The starting design is an 84-residue minibinder with a short stretch of beta structure followed by two helices. Its target is a response regulator from Rhizobium, or possibly one domain of it.

Target: MAILIVEDNPTNGLILRHLMAKAGSGEIVVCHDPAKALQICKTQSFDLLMVDHMLPGMTGVQFVRLIRSFDDFRDTPIVMVTADTSAEVREEALAAGVNTFLTKPIEALGFTRMMSRLIVTNAPTAAQKTA

Starting design: NIAKKVEGLTQIAPNVYIYMDGGGYAKYLVKQTKRQLKQLRAELKSLKKSGSKDAKKDIKFVLEDIESFKRFLKFFKKEAKKRQ

Predicted complex (target, then binder):
């Protein structure tokens, strides 16, 4: 089980604390650079993506549109987490292929329950990616 | 194991890896971690002044977060120094 988090400041909010609490069942990769994250996704598989909308160089919605064009990520659960509360961003994110849209700040208990539900619901494990 | 196959990943906790492309980003994370610690210490002070019975549980959680972010600060300072 592997999770990719595309986030420029993982110290903000509860994300980093939750990463420490969930360590041990699989790999968690945190990447601030969306271009690097796309490169990683070309060769590595993940069971869950968490993407902030506000990223350097491209928006989270743009990132999701690109990642959804990858065959290996067609059905991968994607959570967008952002400080932007606009309905327009939420609608664009869902249309781009985001499964769950959350606004910051995230409550600790709700975050833990959501992560457990997303992992269990998609629990036929990440497919092994061939080179 | 993704950490072995992807260049630039640095382990911050068991099975948790962070992409560190340069000293500028590491210095940014030092600054952000210091900011979070300042906010946590202010929250602790406010909870202690409230005197509420419910505040005792919240104080415990805030103290644990302070200790975690002190470890993160040490980690990011080390990473920034490596990449000078």
């Amino acid at each position: 089980m592997a999770i990719l988090i595309v986030e420029d400041n993982p110290t903000n909010g509860l994300i980093l604390r939750h990463l420490m609490a969930k360590a041990g069942s699989g790999e968690i990769v945190v990447c601030h650079d969306p271009a690097k994250a796309l490169q990683i996704c070309k060769t590595q598989s993940f069971d869950l993506l968490m993407v902030d909308h506000m990223l350097p160089g491209m928006t989270g919605v743009q990132f999701v549109r690109l990642i959804r064009s990858f065959d290996d990520f067609r059905d991968t659960p994607i959570v967008m987490v952002t400080a932007d509360t606009s309905a327009e961003v939420r609608e664009e994110a869902l249309a781009a292929g985001v499964n769950t849209f959350l606004t910051k700040p995230i409550e600790a208990l709700g975050f833990t329950r959501m992560m457990s539900r997303l992992i269990v619901t998609n629990a036929p494990t990440a497919a092994q990616k061939t080179a | 194991n993704i950490a072995k196959k992807v260049e630039g990943l640095t382990q911050i906790a068991p099975n948790v890896y962070i992409y560190m492309d340069g000293g500028g980003y590491a210095k940014y994370l030092v600054k952000q971690t210091k900011r979070q610690l300042k906010q946590l210490r202010a929250e602790l002070k406010s909870l202690k002044k409230s005197g509420s019975k419910d505040a005792k549980k919240d104080i415990k959680f805030v103290l644990e977060d302070i200790e975690s972010f002190k470890r993160f600060l040490k980690f990011f300072k080390k990473e920034a120094k490596k990449r000078q």

The binder's second strand pairs, backbone to backbone, with the target's strand at Ile28 and Val30. Its amino-terminal loop lies against the target's Glu27, Ile40 and Gln44, while its helices cover the target helix running from Pro10 past Arg17.

All structures and binding effects here come from computation, not measurement. Each candidate is made from the best design so far and compared with it. Replacements always refer to binder residues.

## Candidate 1: the amino terminus

What does Asn1Leu + Ile2Glu do?

Result: The pair is predicted to weaken binding and is set aside. Leu1 only grazes the target. Ile2 packs against the target's Glu27, Gln44 and Phe46, whereas Glu2 makes just a backbone hydrogen bond to Gln44. A carboxylate is probably a poor substitute for that nonpolar packing.

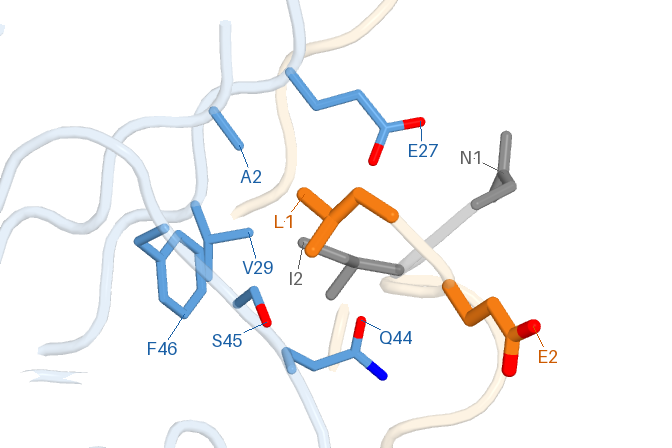
Asn1Leu + Ile2Glu near the target's Glu27, Gln44 and Phe46, with old side chains gray, new ones orange and target residues blue. These views use one predicted model apiece and draw its polar contacts as dashes; the text goes by what most predictions agree on, which may be fewer bonds.

## Candidate 2: the loop after the second strand

How does Asp21Pro + Gly22Asn fare?

Result: It is expected to enhance affinity and becomes the best design so far. Asp21 hydrogen-bonds to the target's His32 but sits near the like-charged Asp33. Pro21 packs on that histidine without the charge, plausibly relieving repulsion. Position 22 makes no steady contact either way. The whole binder also shifts, so the cause may not be local.

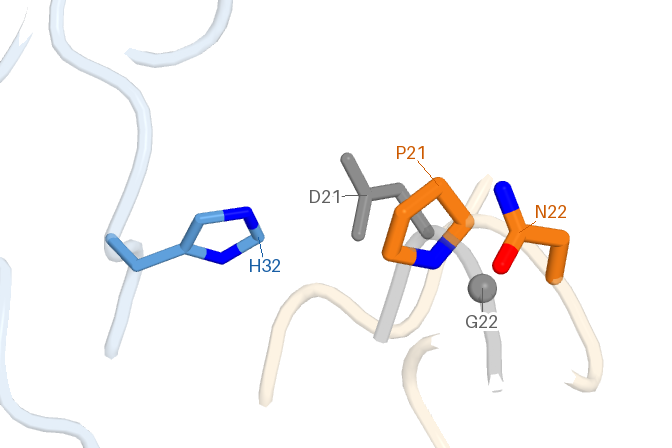
Asp21Pro + Gly22Asn beside the target's His32.

## Candidate 3: charged side chains

What follows from Lys5Arg + Asp65Glu + Ser68Asp?

Result: This candidate is predicted to bind more tightly and is carried forward as the best design so far. Arg5 hydrogen-bonds to the target's Gln44, which lysine only brushed. The longer Glu65 gives up a hydrogen bond to the target's His18 but packs on both it and Ile15. Asp68 forms a salt bridge with the target's Arg17, hardly touched by serine. Any of the three could contribute.

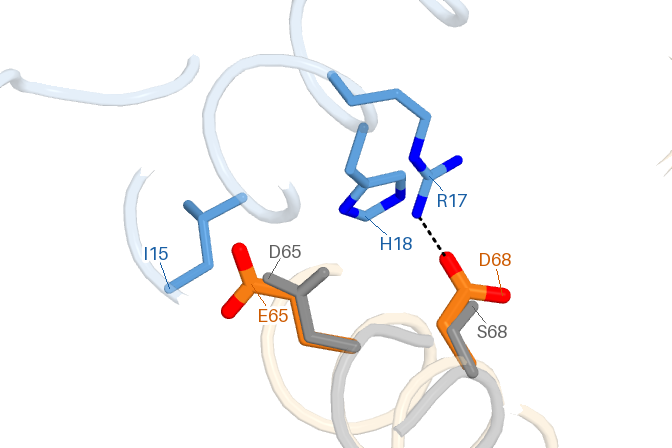
Asp65Glu + Ser68Asp with the target's Ile15, Arg17 and His18.

## Candidate 4: the terminus and the pairing strand

What comes of Ile2Leu + Ile18Leu + Tyr19Glu?

Result: Predicted affinity is about the same, so nothing is adopted. The leucines keep contact with the target's Gln44 and Val30, respectively. Glu19 preserves the strand pairing and much of tyrosine's packing. Its new hydrogen bonds to the target's His32 may be offset by the negative Asp33 nearby.

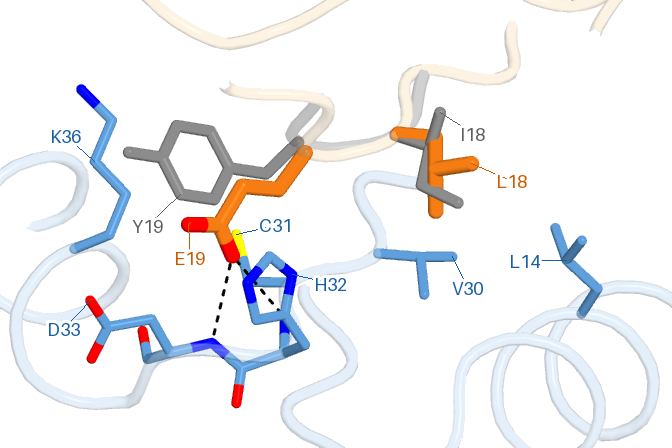
Ile18Leu + Tyr19Glu along the target's Val30, His32, Asp33 and Lys36.

## Candidate 5: the strand and the first helix

Where does Tyr19Leu + Leu29Ile + Gln36Tyr lead?

Result: Binding is predicted to be far weaker, and the set is dropped. Leu19 still pairs with the target's strand but loses tyrosine's contact with His32 and Asp33. Ile29 stays on the target's Pro10, while Tyr36 trades a hydrogen bond to the target's Thr11 for packing on its Ile15. The reduced coverage at position 19 is one possible cause.

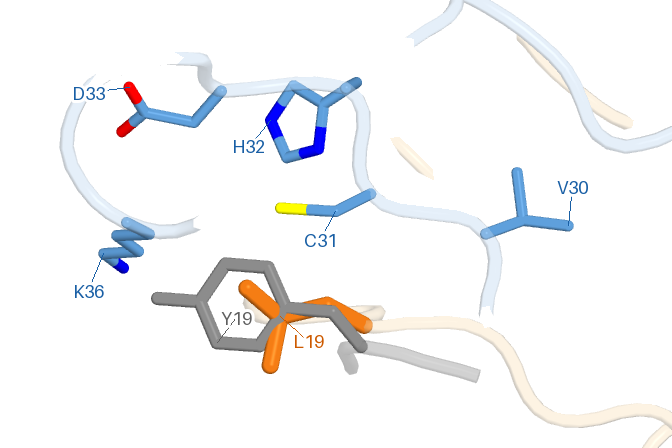
Tyr19Leu near the target's Cys31, His32, Asp33 and Lys36.

## Candidate 6: three separate sites

What is the effect of Arg5Ser + Tyr25Ala + Glu65Asn?

Result: Together they are expected to reduce affinity and are not kept. Ser5 still hydrogen-bonds to the target's Gln44. Ala25, however, loses both the packing and the hydrogen bond that tyrosine offered the target's His32. Asn65 bonds to the backbone of the target's Ile15 but leaves its His18. Both histidines lose a partner, which may explain the decline.

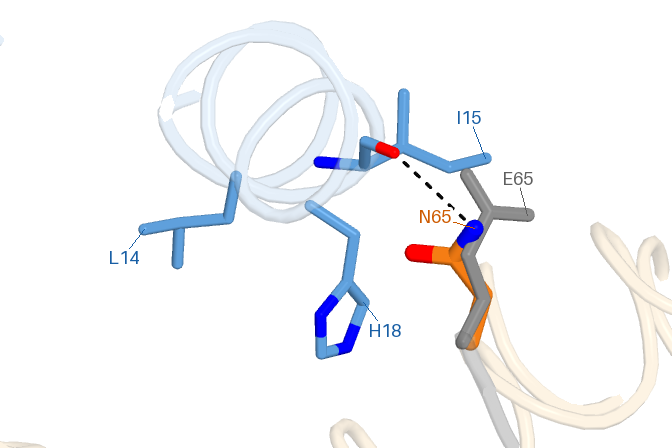
Glu65Asn by the target's Leu14, Ile15 and His18.

## Candidate 7: the first strand and the second helix

How does the design respond to Ile12Val + Phe61Thr?

Result: The pair is predicted to weaken binding greatly and is discarded. Ile12 has little contact to lose. Phe61 rests on the target's His18 and Lys22, while the small threonine makes no steady contact. The binder's Glu64 also loses its hydrogen bond to that histidine, suggesting that the ring steadies this patch.

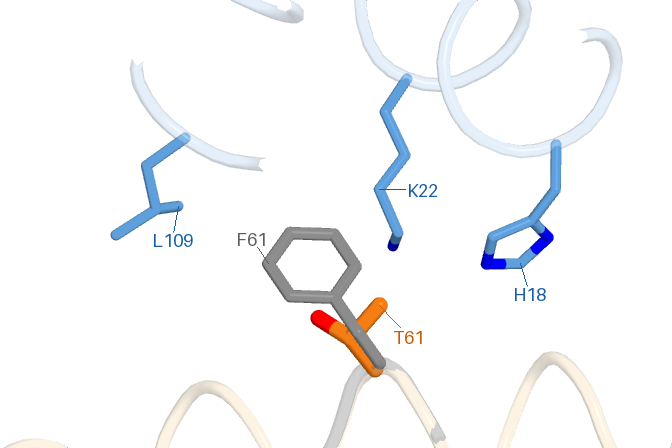
Phe61Thr near the target's His18, Lys22 and Leu109.

## Candidate 8: both helices

What happens with Gln32Leu + Gln36Tyr + Phe72Thr?

Result: Expected affinity hardly changes, and the best design so far stands. Leu32 packs on the target's Pro10 as glutamine did. Thr72 swaps packing on the target's Leu14 for a hydrogen bond to its Arg17. Tyr36 again lies on the target's Thr11 and Ile15, which hints that it was not the main problem in candidate 5.

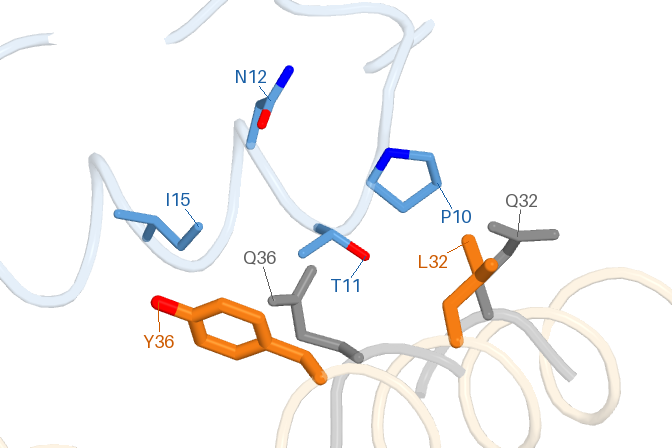
Gln32Leu + Gln36Tyr beside the target's Pro10, Thr11 and Ile15.

## Candidate 9: the terminus and the strand's middle

What does Ile2Met + Tyr17Asp bring?

Result: Predicted affinity falls sharply, and the candidate is rejected. No reliable bound structure emerges. Ile2 and Tyr17 both normally pack on the target's Val29, and Tyr17 also pairs with its strand and covers its Glu27. Aspartate favors strands poorly and could repel that glutamate, though methionine's part is unresolved.

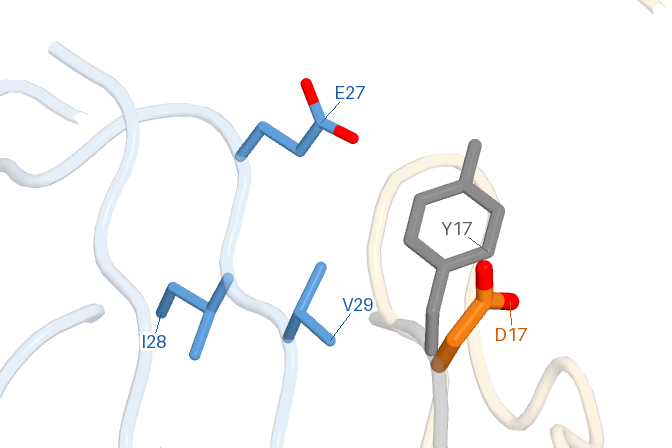
Tyr17Asp with the target's Glu27, Ile28 and Val29.

## Candidate 10: two loops and the first helix

How does Arg5Leu + Asn15Ile + Tyr25Asn compare?

Result: It is predicted to bind much more weakly and goes no further. Its position on the target is uncertain. Leucine cannot reproduce a side-chain hydrogen bond to the target's Gln44, and asparagine offers His32 no ring. Asn15 occupies a loop that bonds to the target's Ile28 backbone, where a branched isoleucine might cause strain.

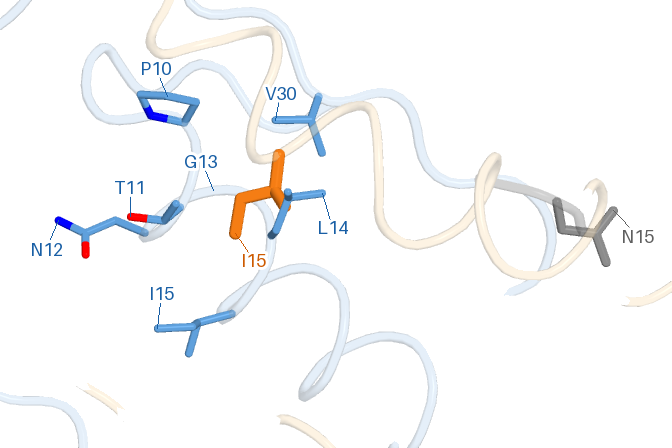
Asn15Ile, laid onto the earlier design's pose, near the target's Pro10, Leu14 and Val30.

## Candidate 11: the strand and both helices

What about Ile18Arg + Tyr25His + Phe69Ala?

Result: These replacements are expected to reduce affinity severely and are left behind. The binder cannot be placed with confidence. Arg18 puts a charge where isoleucine met the target's Val30, His25 shortens the side chain facing its His32, and Ala69 removes a ring spanning its Thr11, Leu14 and Ile15. Disrupted nonpolar packing is a likely explanation.

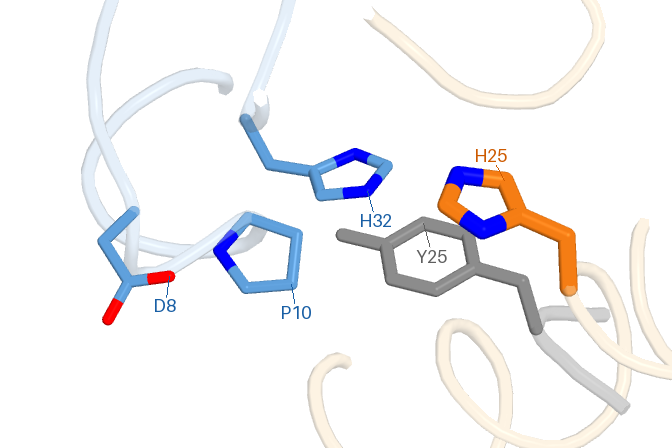
Tyr25His, laid onto the earlier design's pose, near the target's Asp8, Pro10 and His32.

## Candidate 12: the terminus and both strands

What difference does Ile2Leu + Thr10Val + Ile18Met make?

Result: Predicted binding is essentially level, so the best design so far remains. Leu2 keeps the target's Gln44 but leaves its Val29, and position 10 makes no steady contact. The flexible Met18 reaches the target's Pro10 and Leu14 as well as Val30, yet those extra contacts bring no evident net benefit.

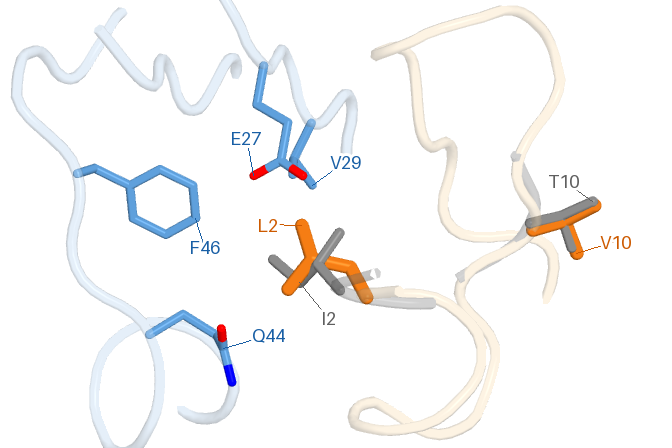
Ile2Leu + Thr10Val with the target's Glu27, Val29, Gln44 and Phe46.

## Candidate 13: a loop, a strand and a helix

How does Arg5Thr + Tyr19Ser + Phe72Val turn out?

Result: A large loss of affinity is expected, and the set is not retained. Thr5 scarcely reaches the target's Gln44, and Val72 leaves its Leu14. Ser19 hydrogen-bonds to the target's His32 but no longer packs on its Lys36, and the binder shifts. Since candidate 8 tolerated a small residue at 72, position 19 seems the likelier cause.

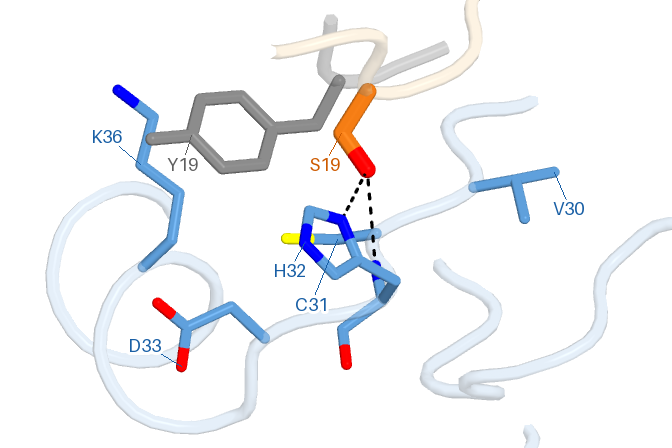
Tyr19Ser along the target's Cys31, His32 and Lys36.

## Candidate 14: two loop positions

What does Ile2Tyr + Pro21Ala produce?

Result: The pair is predicted to weaken binding markedly and is passed over. No dependable binding arrangement is found. Tyrosine may be too bulky where Ile2 meets the target's Val29 and Gln44, and alanine lacks the rigid ring that Pro21 sets against its His32. Their effects cannot be separated.

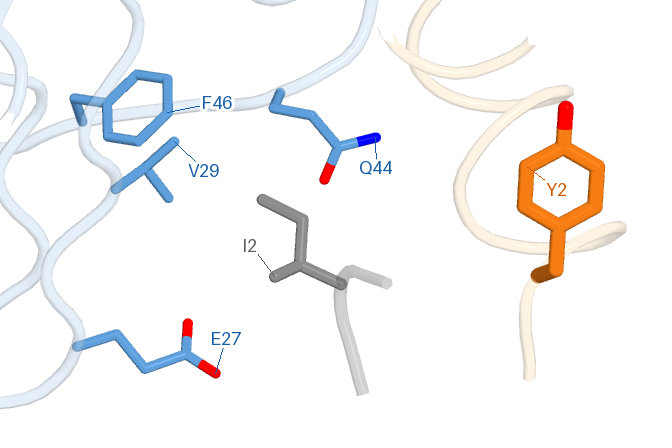
Ile2Tyr, laid onto the earlier design's pose, near the target's Val29, Gln44 and Phe46.

## Candidate 15: charges on the helices

What is the outcome of Gln32Arg + Glu65Lys?

Result: This candidate is predicted to bind far more weakly and is set aside. Arg32 leaves the target's Pro10 and forms a salt bridge with its Asp8. Lys65 loses glutamate's packing on the target's Ile15 and His18. A positive charge probably suits this helix poorly, given the target's nearby Arg17 and Lys22.

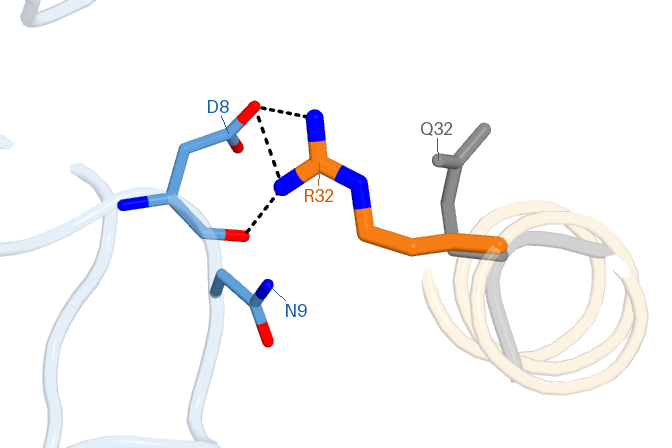
Gln32Arg with the target's Asp8 and Asn9, the old binder laid onto the new pose.

## Candidate 16: the terminal loop and the second helix

What follows Glu7Asp + Phe61Gln?

Result: Expected affinity drops steeply, and neither replacement is kept. Asp7 preserves the backbone hydrogen bond to the target's Lys36. Gln61 abandons the target's His18 and Lys22, and the binder's Glu64 and Glu65 lose contacts too. The resemblance to candidate 7 points to the missing ring.

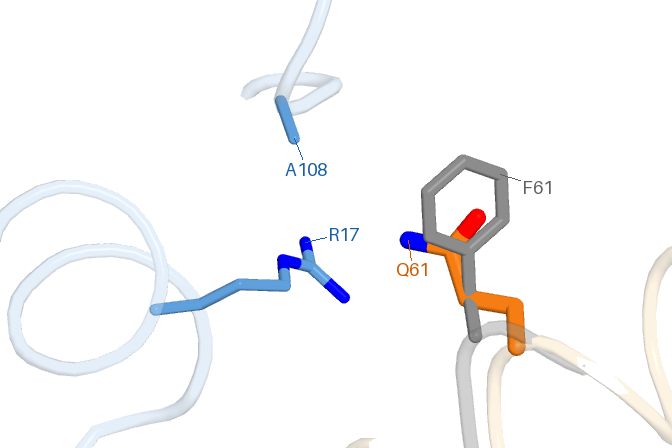
Phe61Gln with the target's Arg17 and Ala108, the old binder laid onto the new pose.

## What this target wants

The best design overall is candidate 3, carrying Lys5Arg + Asp21Pro + Gly22Asn + Asp65Glu + Ser68Asp. It is predicted to bind far more tightly than the start, with a confidently modelled interface.

Final design: NIAKRVEGLTQIAPNVYIYMPNGGYAKYLVKQTKRQLKQLRAELKSLKKSGSKDAKKDIKFVLEEIEDFKRFLKFFKKEAKKRQ

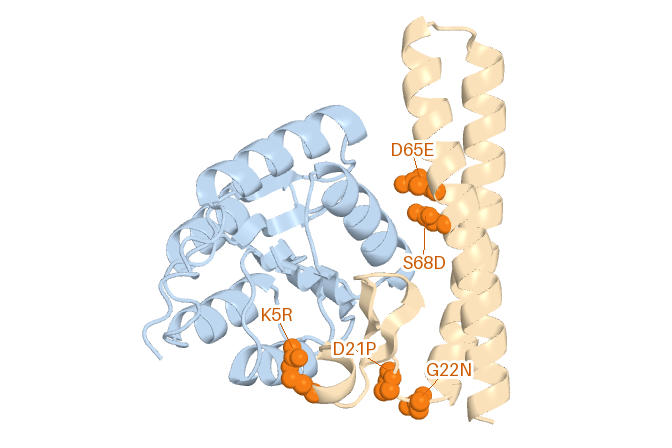
The final complex, with the target pale blue, the binder pale orange and side chains that differ from the start as orange spheres.

Because replacements came in groups, lessons about single positions are inferences. The predictions favor a binder strand paired with the target's Ile28 and Val30, with Tyr17, a nonpolar residue at 18, and a side chain at 19 that reaches both the target's His32 and Lys36. They also favor Pro21 and Tyr25 against that histidine, and isoleucine or leucine at 2 with Arg5 by the target's Gln44.

Along the target's helix, the predictions favor aromatic rings at binder positions 61 and 69, with acidic residues at 64, 65 and 68 facing its Arg17, His18 and Lys22. Binder positions 32, 36 and 72 appear more adaptable. The changes to avoid, on these predictions, are small or polar replacements for Phe61, shorter side chains at 25, lysine at 65, arginine at 18, and acids at 2 or 17, near the target's Glu27.